User: What surface does this nanobody cover on its target, a GIY-YIG domain-containing protein?

Target: MQKEYSVYMMTNERNTVIYTGVTNDLERRVYEHKQKITKGFTRRYNICKLIYTEYFSDINEAIAREKQIKAGSRKNKEQLIRDFNPKWKDLSDAL

Starting nanobody: EVQLVESGGGLVQPGGSLTLSCAASGFTRRLIYAAWYRQAPGKKRELVAGILGKSDTNYMDSVKGRFTISRDNAKNSVYLQMNSLRAEDTAVYYCATRRRGGGPGGPPENDLWGQGTLVTVSS

Expert: It covers the target's strand around Y55, nearby E4, and a largely hydrophobic patch formed by F84, L91, A94 and L95. Numbering runs sequentially along each chain, without an antibody scheme. Every structure and outcome here is computed, with nothing measured in a lab.

User: What does R29Y/R30K/Y33V do in the binder's CDR1?

Expert: R29 starts out salt-bridged to target E4, hydrogen-bonded to S6 and resting on Y55. R30 lies against target A94 and L95, while Y33 has no consistent partner. The mutant is predicted to be advantageous and becomes the parent, the design that edits build on and are compared with. Y29 hydrogen-bonds to target T53 and, through its backbone, E4, while lying against E54 and Y55. K30 keeps target L95, and V33 meets F84. Binder R71 gains target A94, and binder R100 and G101 bond to the strand. Smaller valine may seat better on the hydrophobic patch, though no edit is isolated.

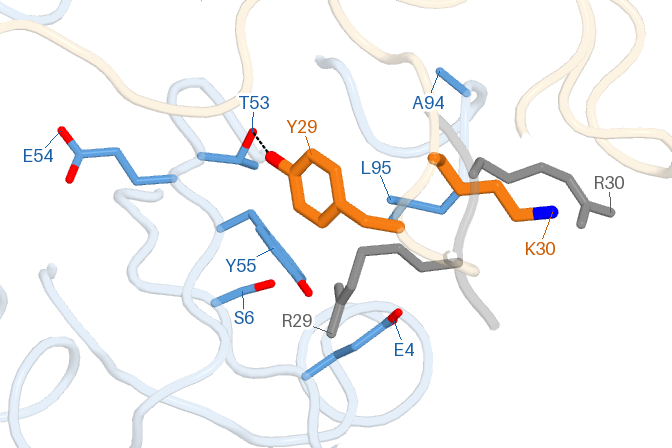
R29Y/R30K near target E4, Y55 and L95, with old side chains gray, new ones orange and target residues blue. Only one of the repeated predictions is pictured each time, with dashes for its possible hydrogen bonds; the discussion ignores those that don't recur across predictions.

User: What about Y29P/L52Y/G102Y?

Expert: Y29 holds target E4 and the strand, L52 in CDR2 rests on target F84, N85 and L91, and the backbone of G102 in CDR3 bonds to target R65. This is predicted to be severely damaging. No reliable placement emerges, so contacts cannot explain it, although proline removes a backbone hydrogen-bond donor and the tyrosines add bulk.

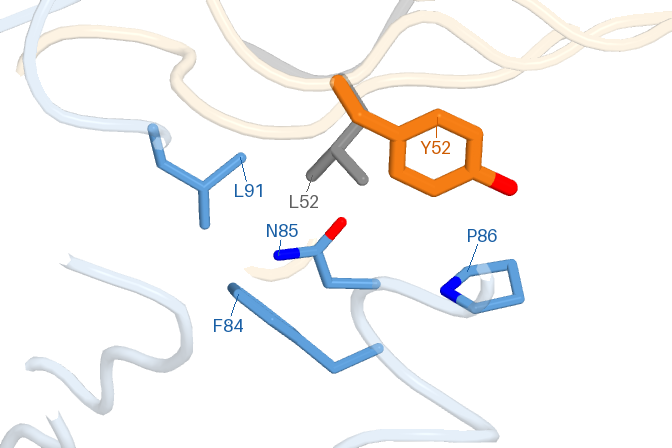
L52Y beside target F84, N85, P86 and L91.

User: And K30F/G102D?

Expert: In the parent, K30 touches target L95 and G102 bonds to target R65. The pair is predicted to be highly damaging, leaving the binding geometry uncertain. The loop may need glycine's flexibility, but the phenylalanine could equally be responsible.

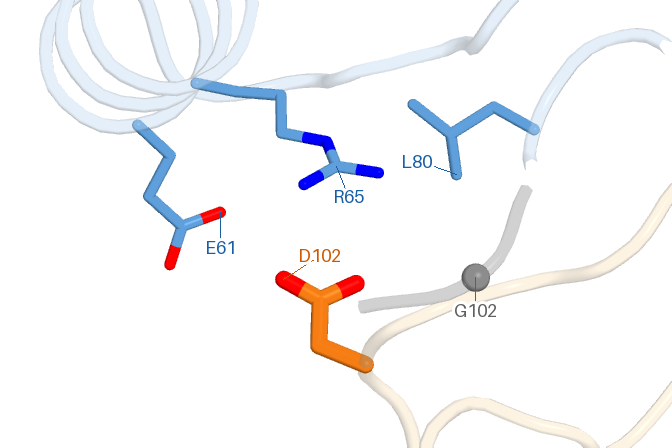
G102D laid onto the parent's pose, near target E61, R65 and L80.

User: How does Y29R/K30R/G102A fare?

Expert: Y29 lies along the target strand, K30 on target L95, and G102 at target R65. The mutant is predicted to be damaging. R29 regains its salt bridge to target E4 and R30 reaches A94, but A102 only grazes R65. Binder T28 loses its backbone bond to target E4, and binder R71 and R100 lose their gained contacts. The salt bridge apparently cannot offset these losses.

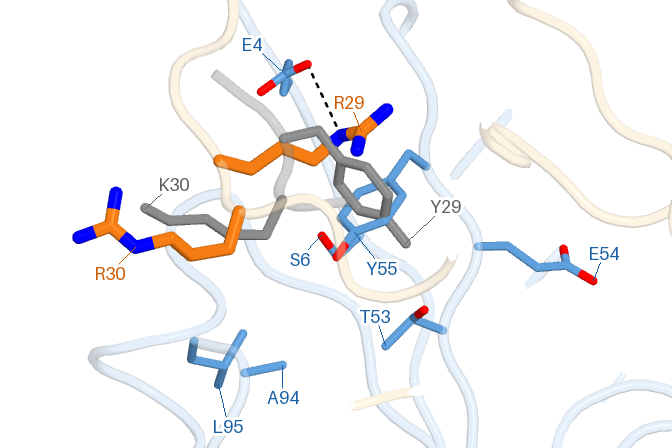
Y29R/K30R with target E4, Y55, A94 and L95.

User: What happens with T28Y/G53F/R98I, one edit in each CDR?

Expert: T28 bonds to target E4 through both backbone and side chain, G53 skims target L91 and A94, and R98 leans on target F84. These edits are predicted to be severely damaging, and the nanobody cannot be placed with confidence. Large rings may not fit where small residues approach the target.

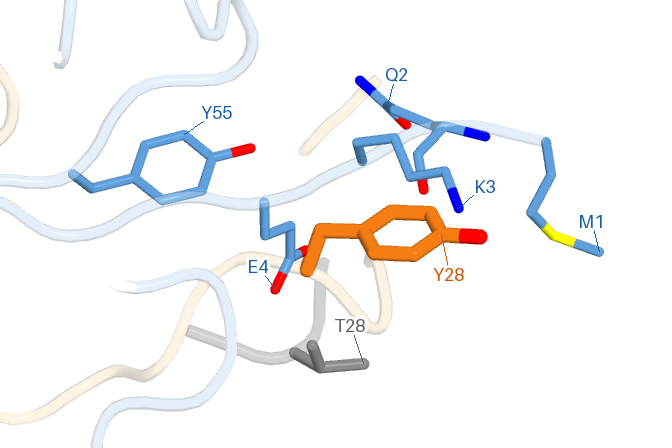
T28Y superimposed on the parent's pose, near target Q2, E4 and Y55.

User: And F27Y/V33F in CDR1?

Expert: F27 brushes target E4, and V33 sits on target F84. The result is predicted to be damaging. Y27 remains peripheral, F33 has no stable contact, and the nanobody shifts, losing the bonds from its R100 and G101 to the strand. Since the original Y33 also lacked a partner, this position probably suits a small side chain better than a ring.

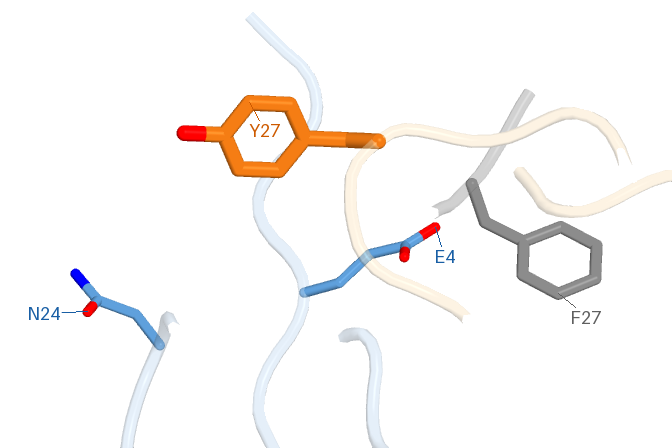
F27Y near target E4 and N24, with the parent laid onto the new pose.

User: What does D56Y/R98I/G101L do?

Expert: D56 in CDR2 pairs with target K87 and touches K89, R98 contacts target F84, and the G101 backbone bonds to target E54. The combination is predicted to be strongly damaging. With no trustworthy pose, losing the salt bridge and crowding CDR3 are only possible explanations.

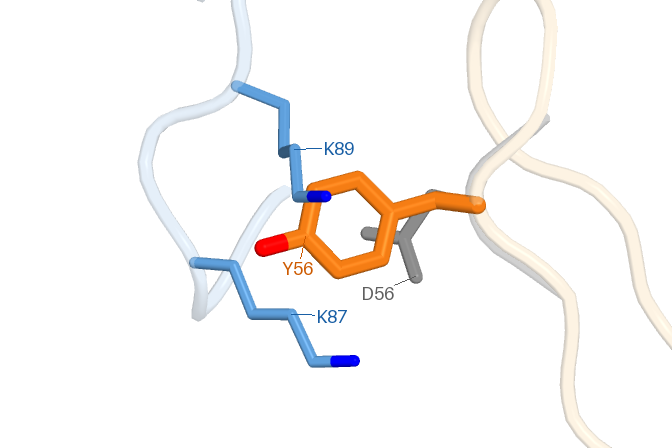
D56Y laid onto the parent's pose, beside target K87 and K89.

User: How about Y29T/I32M/L52R?

Expert: Y29 covers the strand, I32 in CDR1 nestles against target T53, L91 and L95, and L52 meets target F84, N85 and L91. This mutant is predicted to be very damaging. T29 keeps only the backbone bond to target E4, M32 trades target T53 for A94, and R52 moves to target P86. Lost packing is a likely cause, with charged arginine a poor match for the hydrophobic patch.

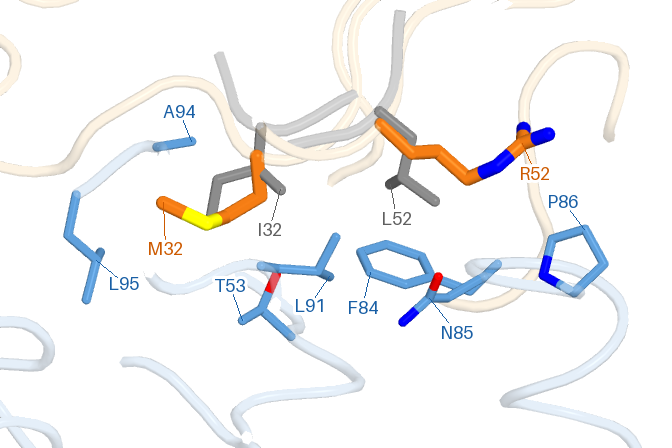
I32M/L52R among target T53, F84, P86, L91 and L95.

User: And G26S/K30M/I32M, all in CDR1?

Expert: G26 grazes target Q2, while K30 and I32 share target L95. The set is predicted to be damaging. S26 stays marginal, and both methionines leave L95, M30 for target Y55 and M32 for target L91 and A94. In the shifted pose, binder F27 gains packing, but binder Y29 and framework N73 lose their bonds to target E4 and D93, respectively. Branched isoleucine may hold the loop in place better than flexible methionine.

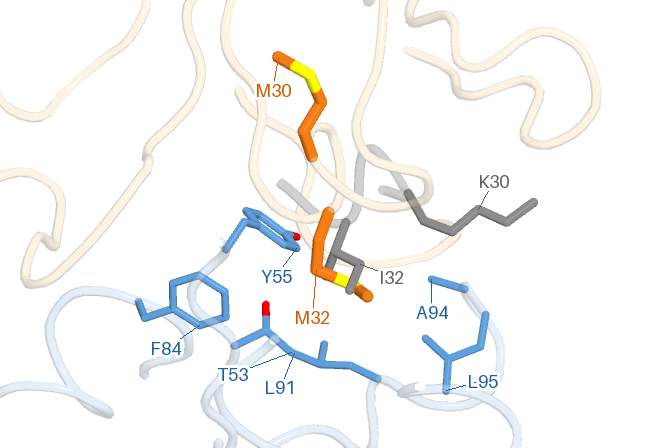
K30M/I32M with target Y55, L91, A94 and L95.

User: What comes of F27L/Y29S/P108A?

Expert: F27 is at the fringe of target E4, Y29 bonds to target E4 and T53, and P108 in CDR3 rests on target D83. The mutant is predicted to be tolerated, about level with the parent, which stays. L27 remains peripheral and A108 loses contact. S29 keeps target Y55 and bonds to E4 through backbone and side chain, while binder R99 gains a salt bridge to E4. The ring at 29 therefore seems dispensable, perhaps because new polar contacts compensate.

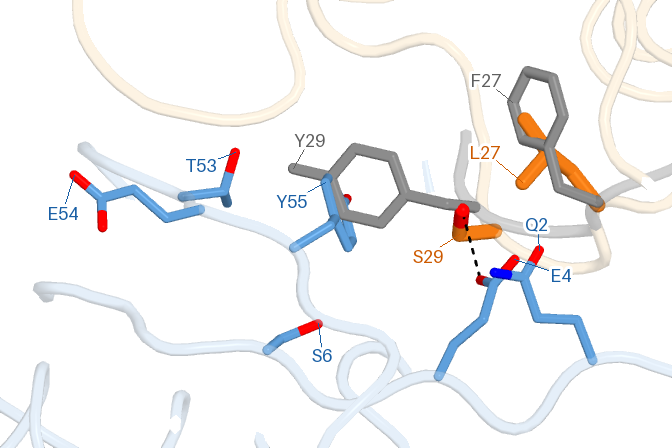
F27L/Y29S near target E4, T53 and Y55.

User: What about Y29G/R100K/G101T?

Expert: Y29 and G101 both engage the strand. R100 in CDR3 bonds to the target's Y55 backbone, lies on F56 and forms a salt bridge with E61. Replacing them is predicted to be severely damaging. G29 retains only its backbone bond to target E4, and K100 and T101 scarcely reach the target. Lysine keeps the charge but probably cannot reproduce the hydrogen bonding and packing of arginine's flat guanidinium group.

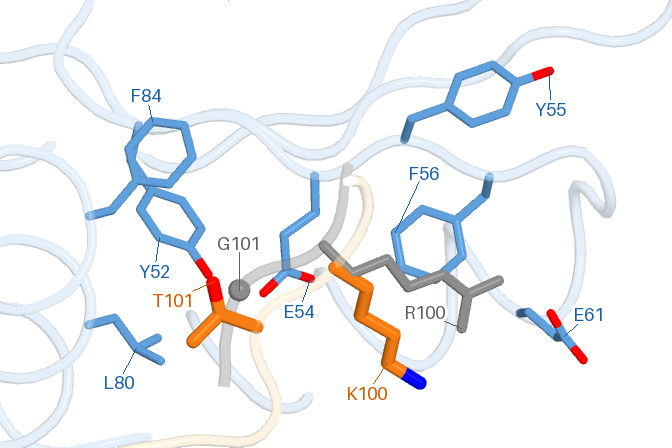
R100K/G101T beside target E54, Y55, F56 and E61.

User: And Y29R/K30R/P107K?

Expert: Y29 contacts the strand and K30 target L95, while P107 in CDR3 has no regular partner. This is predicted to be damaging. R29 lies on target E4 and Y55, R30 on A94 and L95, and K107 stays free. Binder T28, I32 and R99 each lose contact of some kind with the target. The same arginines appeared alongside G102A, which suggests that the pair contributes to both setbacks.

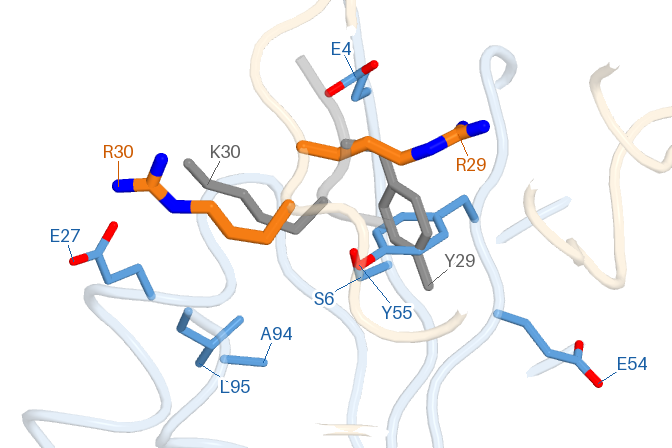
Y29R/K30R near target E4, E27, Y55 and L95.

User: How does R100I/G102F/G103D fare in CDR3?

Expert: R100 engages target Y55, F56 and E61, G102 bonds to target R65, and G103 brushes that residue. The mutant is predicted to be highly damaging and yields no dependable pose. Isoleucine cannot make arginine's polar contacts, and replacing the glycines may also restrict the loop.

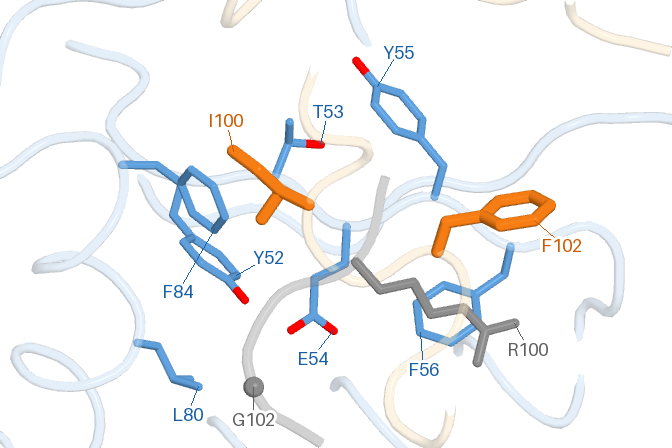
R100I/G102F with target Y52, E54, Y55 and F56.

User: What does G101L/P104N do?

Expert: The G101 backbone bonds to target E54, and P104, further along CDR3, skims target R65 and Q68. Together the edits are predicted to be damaging. L101 only grazes target Y55 and F56, and N104 target Q68. Binder G105 gains a bond to Q68, but binder R100 loses its bond to Y55. A side chain at 101 may keep the loop from settling against the strand.

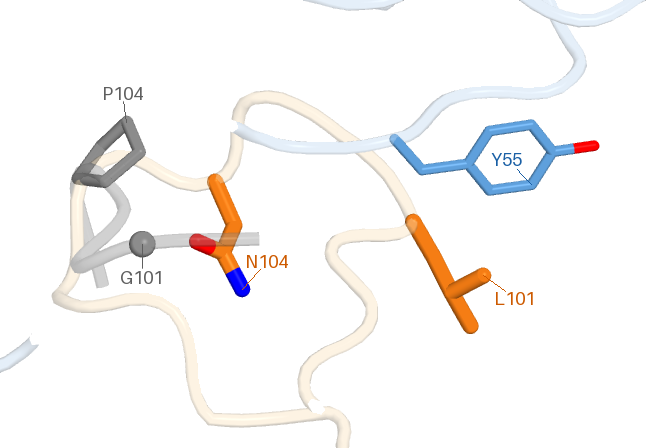
G101L/P104N and target Y55, with the parent laid onto the new pose.

User: And D56Q/R100I/G103D?

Expert: D56 and R100 form salt bridges with target K87 and E61, respectively, and G103 lies near target R65. The outcome is predicted to be strongly damaging, with no credible placement. Losing those charge pairs is a plausible cause, though R100I/G103D also fared badly with D56 intact.

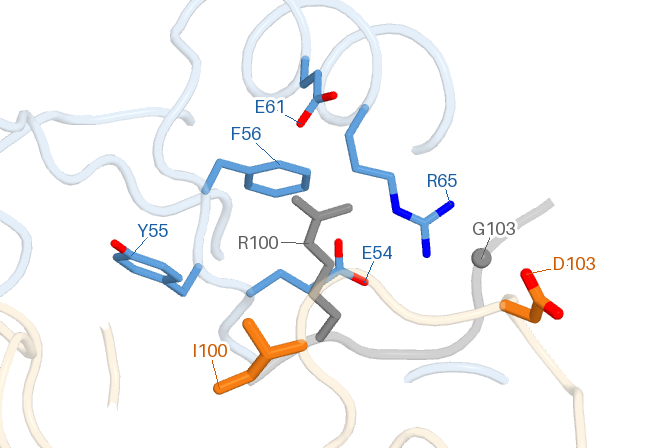
R100I/G103D overlaid on the parent's pose, near target F56, E61 and R65.

User: How about K54S/N110Y?

Expert: K54 in CDR2 rests against target D93, and N110 in CDR3 has no lasting contact. This mutant is predicted to be advantageous and becomes the parent. S54 only brushes target D93 and A94, and Y110 finds no steady partner, so the contacts do not explain the gain.

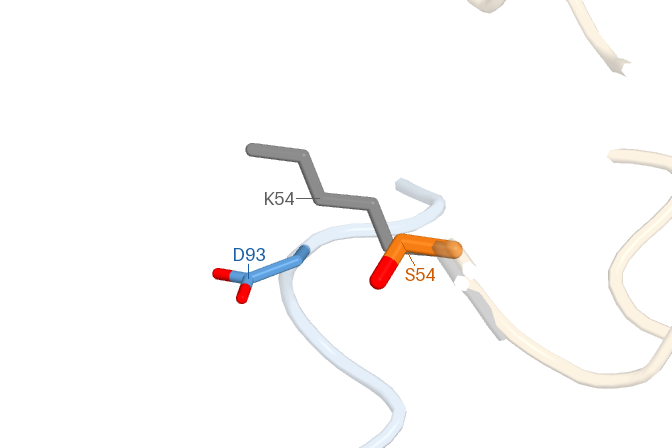
K54S beside target D93.

User: What happens with F27K/S54Y/R99S?

Expert: F27 lightly touches target Q2 and E4, and S54 target D93 and A94. R99 in CDR3 lies against target Y55, bonded backbone to backbone. The edits are predicted to be advantageous and are carried forward. The K27 backbone bonds to target E4, Y54 rests on target D93, and S99 preserves the Y55 contacts, which apparently need no long side chain. Binder V2, in the framework, gains target Y55 and binder T28 bonds to target Q2, while binder G102 loses its bond to R65. Closer engagement around target E4 and Y55 may explain the gain, but no single edit can be credited.

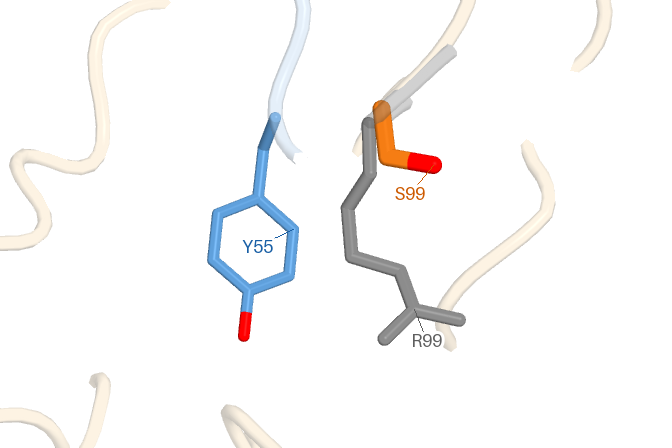
R99S beside target Y55.

User: Which design is best overall?

Expert: The one carrying F27K/R29Y/R30K/Y33V/K54Y/R99S/N110Y. It is predicted to be far better than the start, with a confidently modelled interface.

Final nanobody: EVQLVESGGGLVQPGGSLTLSCAASGKTYKLIVAAWYRQAPGKKRELVAGILGYSDTNYMDSVKGRFTISRDNAKNSVYLQMNSLRAEDTAVYYCATRSRGGGPGGPPEYDLWGQGTLVTVSS

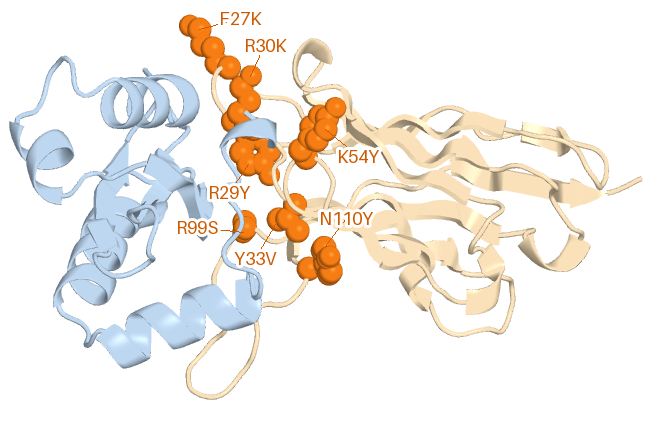
The whole final complex, with the target pale blue, the binder pale orange and side chains that differ from the start as orange spheres.

User: What does this target want from a binder?

Expert: The predictions favor hydrogen bonds to target E4 and the Y55 strand, many made by the backbone of binder positions 27 to 29 and 99 to 101. That stretch suits threonine at 28, a residue at 29 that reaches Y55, such as tyrosine or serine, arginine at 100 facing target E61, and glycine at 101. Serine suffices at 99.

On the hydrophobic patch, they favor the binder's compact aliphatic I32, V33 and L52. At its rim, binder D56 pairs with target K87, and binder K30 with target E27 in the final design.

They disfavor rings at binder 33, arginines at both 29 and 30, methionine at 32, replacing L52, D56, R98 or R100, and adding side chains to the glycines at 101 to 103. These edits all came in combination, so each preference is an inference.